The target was an XRE family transcriptional regulator from Bacillota.

Target sequence: MLNLKAIRLQKGYSVPKFSELTGIHRRTIEDIEKRGDCKISTAYKFAQILGVTLEELYDEKTPED

Starting antibody Fv, numbered sequentially along each chain: VH: QVQLVQSGAEVKKPGASVKVSCKASGYTFTLFFINWMRQAPGQGLEWMGWINPASGFTTYADKFQGRVTFTLDTSISTAYMELSRLRSDDTAVYYCARQRIESLDLLGALDIWGQGTLVTVSS VL: DVVMTQSPLSLPVTLGQPASISCRSSQSLTAIKGLRLLHWYLQKPGQSPQLLIYLASNRASGVPDRFSGSGSGTDFTLKISRVEAEDVGVYYCMQTVRPHPTFGQGTKLEIK

Every structure and outcome below reflects how a structure prediction model saw the interface, and none was measured in a laboratory.

The first design changed I to Y at heavy-chain position 101, where isoleucine had rested against target K45. Predicted affinity fell sharply. No reliable binding pose emerged, possibly because the site had little room for an aromatic ring.

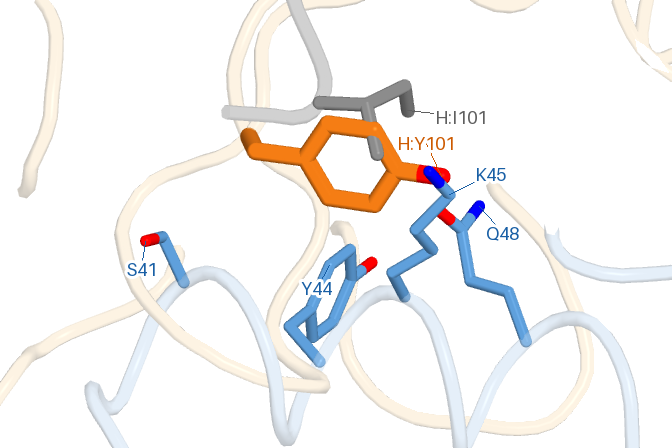
Heavy-chain I (gray) to Y (orange) at position 101, overlaid on the starting pose, with target S41, Y44, K45 and Q48 in blue. Dashes in these pictures mark polar contacts in a single prediction; the description keeps to bonds found in a majority of the models.

Mutating E to G at heavy-chain position 102 removed a side chain that formed a salt bridge with target K45. This design ranked far lower than the starting template. It could not be placed confidently, and either the lost charge or a more flexible loop may have been responsible.

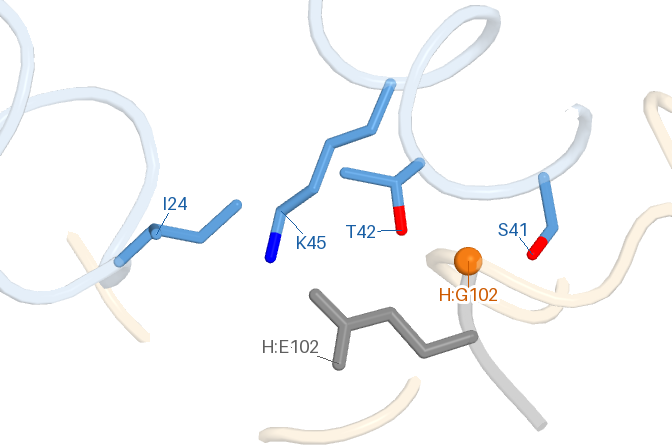
Heavy-chain E to G at position 102, overlaid on the template pose near target S41, T42 and K45.

The next mutation was F to M at heavy-chain position 57, whose ring lay against target L21 and I49. Predicted binding was improved, and the design became the template. Methionine kept both contacts, although heavy-chain W50 lost its packing on target Q48 and I49, and heavy-chain S55 its hydrogen bond to the target L21 backbone. A flexible side chain may have fitted this hydrophobic patch better, but the contacts alone did not explain the gain.

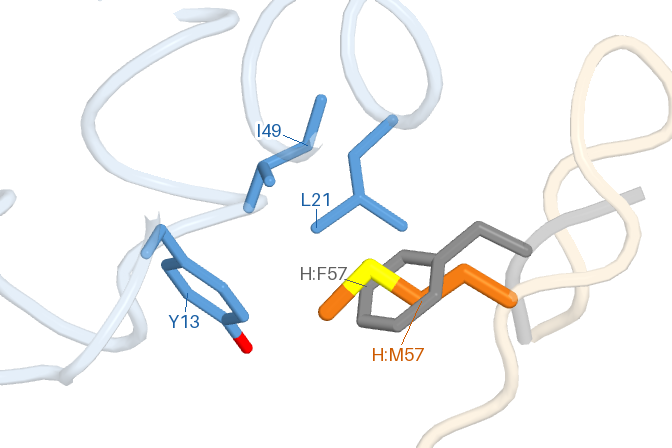
Heavy-chain F to M at position 57, beside target Y13, L21 and I49.

A to R at light-chain position 31 replaced a small residue in contact with target L54. The result was a much poorer predicted binder. It had no dependable pose, suggesting that a long, charged side chain was hard to accommodate beside that leucine.

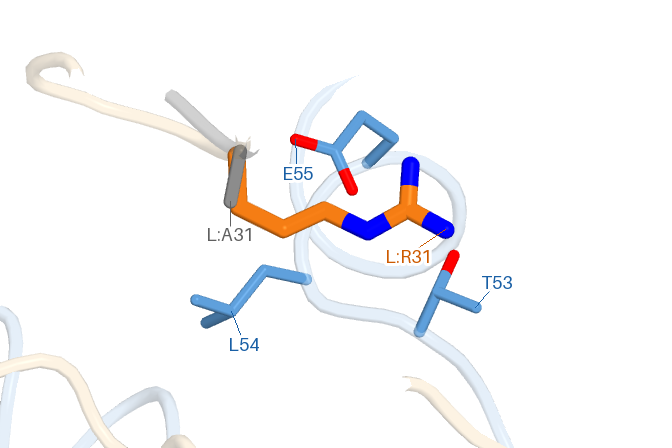
Light-chain A to R at position 31, overlaid on the template pose near target T53, L54 and E55.

One design combined I to V at heavy-chain position 101 with L to F at light-chain position 37. The old residues touched target K45 and Y44, respectively. Predicted affinity rose, and both mutations entered the template. Valine still met target K45, phenylalanine reached target L54 as well as Y44, and light-chain L35 gained contact with target I40. Broader hydrophobic coverage was a plausible cause, although neither mutation was tested alone.

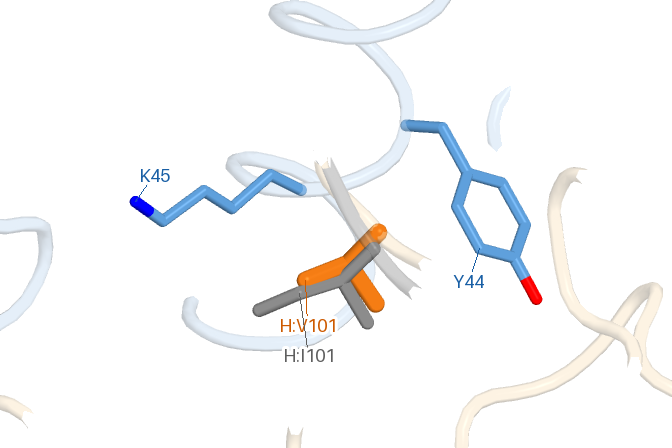
Heavy-chain I to V at position 101, with target Y44 and K45.

N to F at heavy-chain position 52 exchanged an asparagine that was hydrogen-bonded to the backbone of target L21. The design ranked higher and was adopted as the template. In place of that bond, the ring lay against target T22, K45 and I49. Burying their nonpolar surfaces probably outweighed the polar contact given up.

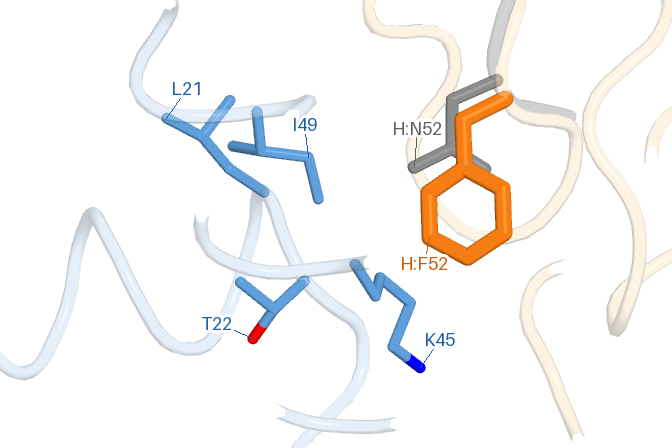
Heavy-chain N to F at position 52, among target L21, T22, K45 and I49.

E to N at heavy-chain position 102 was then paired with R to K at light-chain position 98. In this template the glutamate only grazed target S41, while the arginine contacted target T53 and formed a salt bridge with target E56. Predicted binding was greatly reduced. No trustworthy pose was obtained, and this design alone could not separate the two effects.

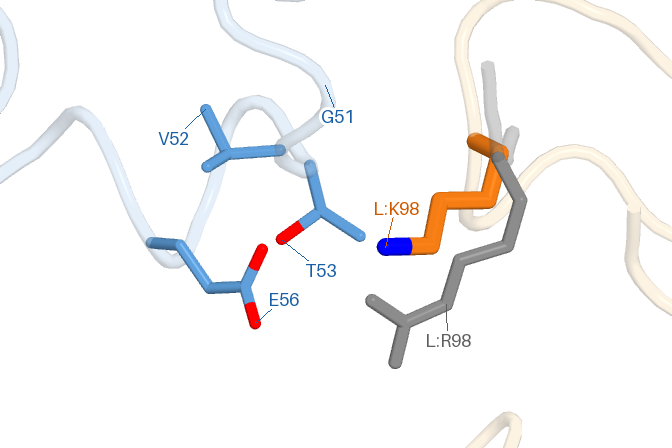
Light-chain R to K at position 98, near target G51, V52, T53 and E56.

The mutation I to F at light-chain position 32 enlarged a residue that touched target I40, E55 and Y58 and made a backbone hydrogen bond to E55. Predicted binding was essentially unchanged, so the template was retained. Phenylalanine preserved everything but the packing against target E55, suggesting room for either hydrophobic shape.

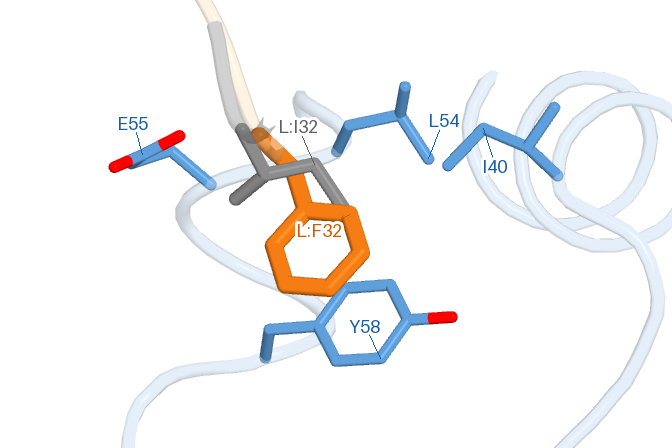
Light-chain I to F at position 32, with target I40, E55 and Y58.

R to K at light-chain position 98 was next made alone, again replacing the partner of target T53 and E56. It ranked about level with the template and was not kept. Lysine held the T53 contact without the salt bridge, which therefore seemed dispensable. This implicated heavy-chain N102, alone or in combination, in the earlier pair's decline.

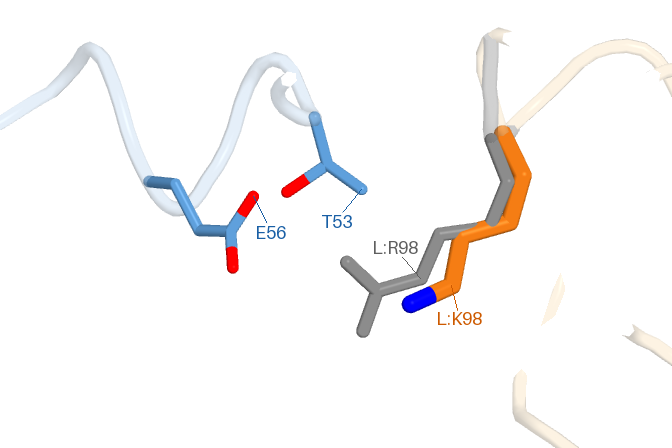
Light-chain R to K at position 98, beside target T53 and E56.

L to Y at heavy-chain position 104 altered a residue in only marginal contact with target I40 and S41. Predicted affinity held steady, and leucine stayed in the template. Tyrosine settled against target I40, but this extra contact, perhaps too peripheral, brought no evident benefit.

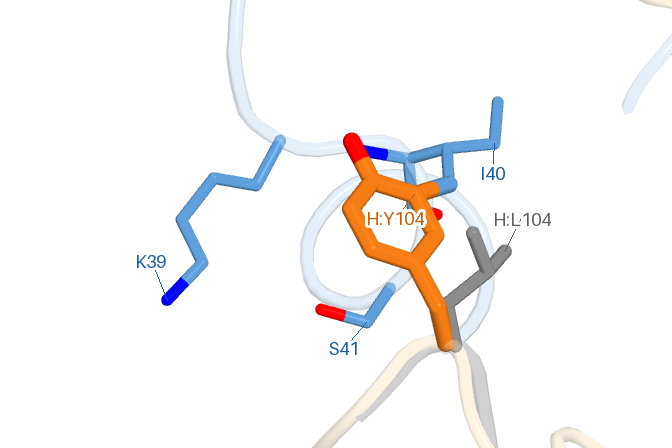
Heavy-chain L to Y at position 104, near target K39, I40 and S41.

R to L at light-chain position 98 removed the charge from the residue contacting target T53 and E56. The design was a comparable predicted binder and was not carried forward. Like lysine, leucine retained only the T53 packing, further evidence that the salt bridge contributed little.

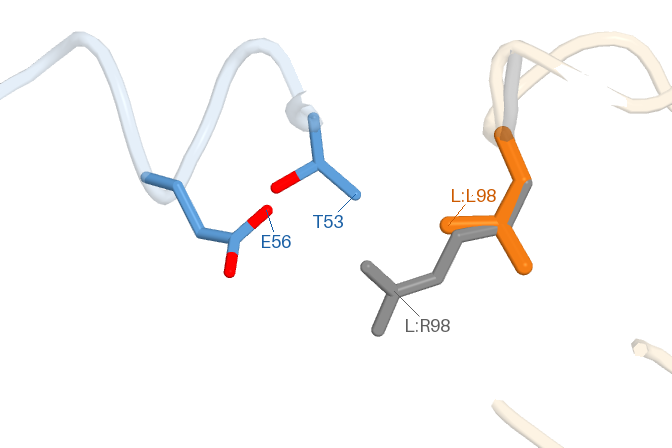
Light-chain R to L at position 98, with target T53 and E56.

I to R at light-chain position 32 put a positive charge where isoleucine had met target I40, E55 and Y58. Predicted affinity was far lower. The model found no convincing pose. Since phenylalanine had been tolerated, the site appeared to need a hydrophobic side chain despite the nearby glutamate.

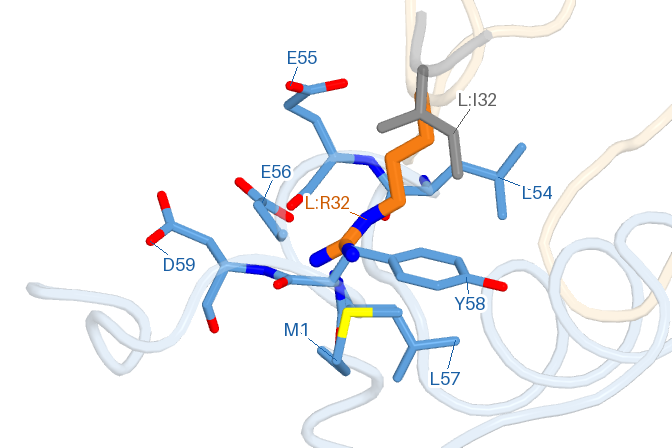
Light-chain I to R at position 32, overlaid on the template pose near target L54, E55, Y58 and D59.

Two heavy-chain mutations followed together, Q to N at position 99 and E to S at position 102. Glutamine had lightly brushed target Y44 and Q48, and glutamate target S41. The design ranked much lower. Asparagine formed a hydrogen bond with target Q48 and serine still skimmed S41, but light-chain I32 and P99 lost their packing on target E55 and Q48, respectively. Every replacement of heavy-chain E102 had accompanied a large drop, hinting at a role in loop shape or overall charge, though heavy-chain N99 could also have contributed.

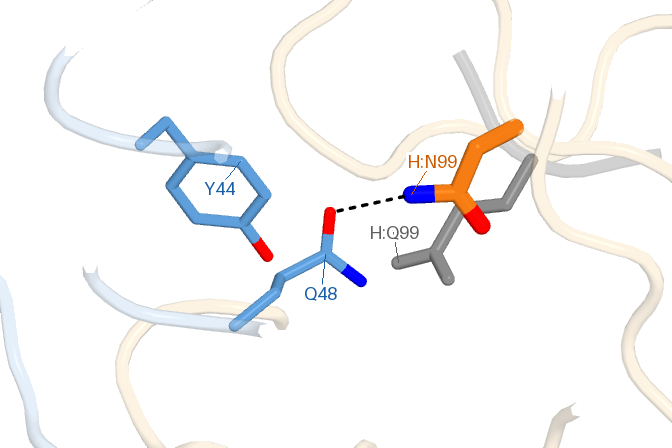
Heavy-chain Q to N at position 99, beside target Y44 and Q48.

S to I at heavy-chain position 103 was combined with T to I at light-chain position 96. Serine had scarcely reached target S41, and threonine made a backbone hydrogen bond to target Y44. Predicted affinity fell steeply. Both contacts survived, and target Y44 gained packing from light-chain I96 and a hydrogen bond from heavy-chain Q99. However, light-chain I32 lost its packing on target E55, and light-chain R98 lost its contacts with target T53 and E56. The added bulk may have displaced the light-chain loops.

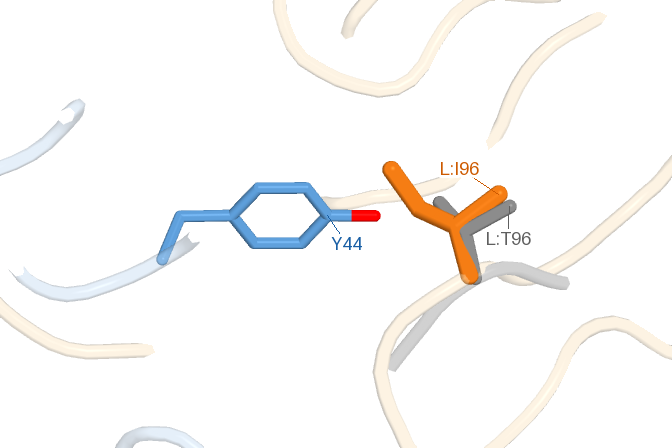
Light-chain T to I at position 96, with target Y44.

M to R at heavy-chain position 57 replaced the residue lying against target L21 and I49. Predicted binding was about the same, and methionine was retained. Arginine kept both contacts and added a hydrogen bond to the target I49 backbone, its flexible stem presumably standing in for methionine.

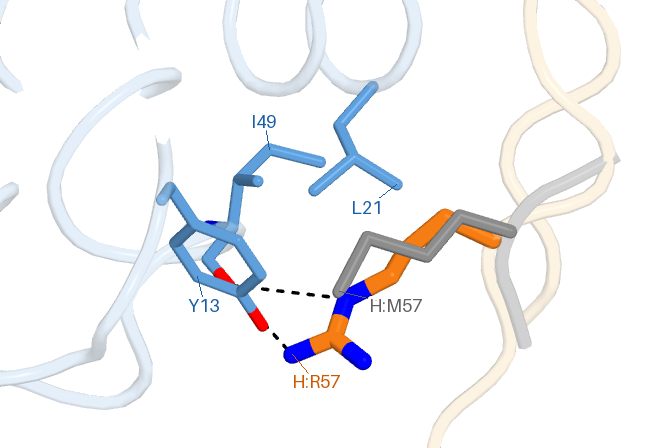
Heavy-chain M to R at position 57, beside target Y13, L21 and I49.

In the light chain, A to N at position 31 accompanied T to I at position 96. Alanine just grazed target E55, and threonine had its backbone bond to target Y44. Predicted affinity was much lower. The bond persisted and asparagine faintly touched target I40, L54 and E55, but light-chain I32 lost packing on target I40 and E55, and light-chain R98 lost its salt bridge. Both positions may have favored small residues, although neither mutation was tested alone.

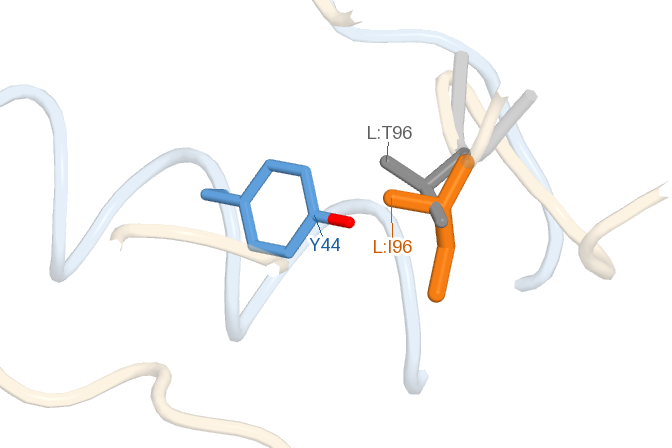
Light-chain T to I at position 96, next to target Y44.

V to Y at heavy-chain position 101 was paired with L to W at heavy-chain position 107. Valine had touched target Y44 and K45, and leucine target S41 and Y44. Predicted binding was strongly reduced. Tyrosine kept only Y44, tryptophan traded Y44 for target I40, and target Q48 gained a hydrogen bond from heavy-chain Q99 while losing contact with light-chain P99. Crowding seemed likely, consistent with the earlier tyrosine at position 101.

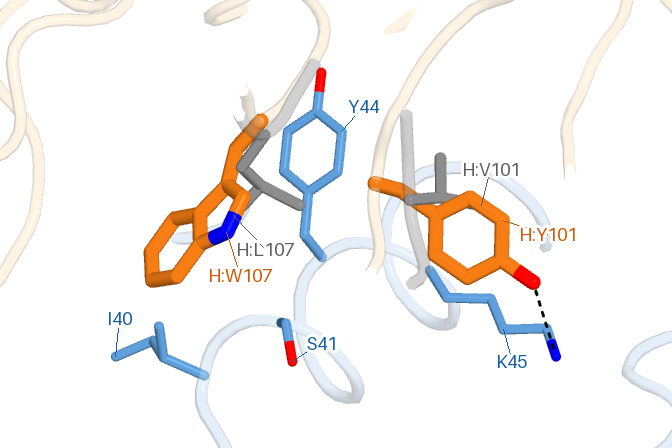
Heavy-chain V to Y at position 101 and L to W at position 107, with target I40, S41, Y44 and K45.

The best design carried heavy-chain F52, M57 and V101 and light-chain F37. It ranked far higher than the start, with a confidently predicted interface.

Final sequence: VH: QVQLVQSGAEVKKPGASVKVSCKASGYTFTLFFINWMRQAPGQGLEWMGWIFPASGMTTYADKFQGRVTFTLDTSISTAYMELSRLRSDDTAVYYCARQRVESLDLLGALDIWGQGTLVTVSS VL: DVVMTQSPLSLPVTLGQPASISCRSSQSLTAIKGLRFLHWYLQKPGQSPQLLIYLASNRASGVPDRFSGSGSGTDFTLKISRVEAEDVGVYYCMQTVRPHPTFGQGTKLEIK

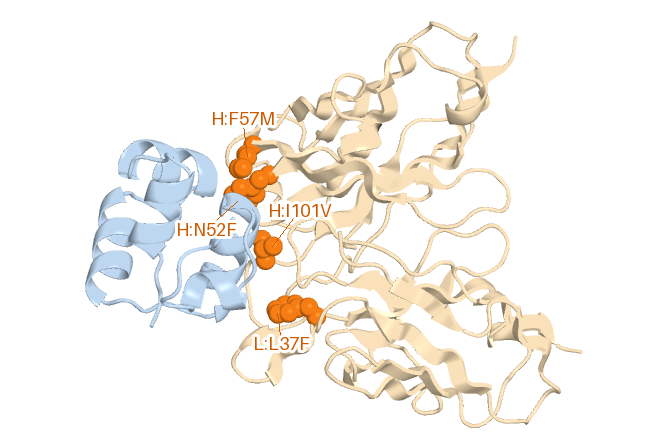
The final complex, with the target pale blue, the binder pale orange and mutated side chains as orange spheres.

Overall, the predictions favored hydrophobic coverage of two target patches. Around target L21, T22 and I49, they preferred an aromatic ring at heavy-chain position 52 and a long, flexible side chain at 57. Around target I40, Y44, L54 and Y58, they favored a hydrophobic residue at light-chain position 32, and light-chain F37 together with aliphatic heavy-chain V101 and L107. Light-chain position 98 and heavy-chain position 104 tolerated change. The predictions argued against replacing heavy-chain E102, and against tyrosine at heavy-chain position 101, arginine at light-chain position 31 or 32 and, less certainly, isoleucine at light-chain position 96.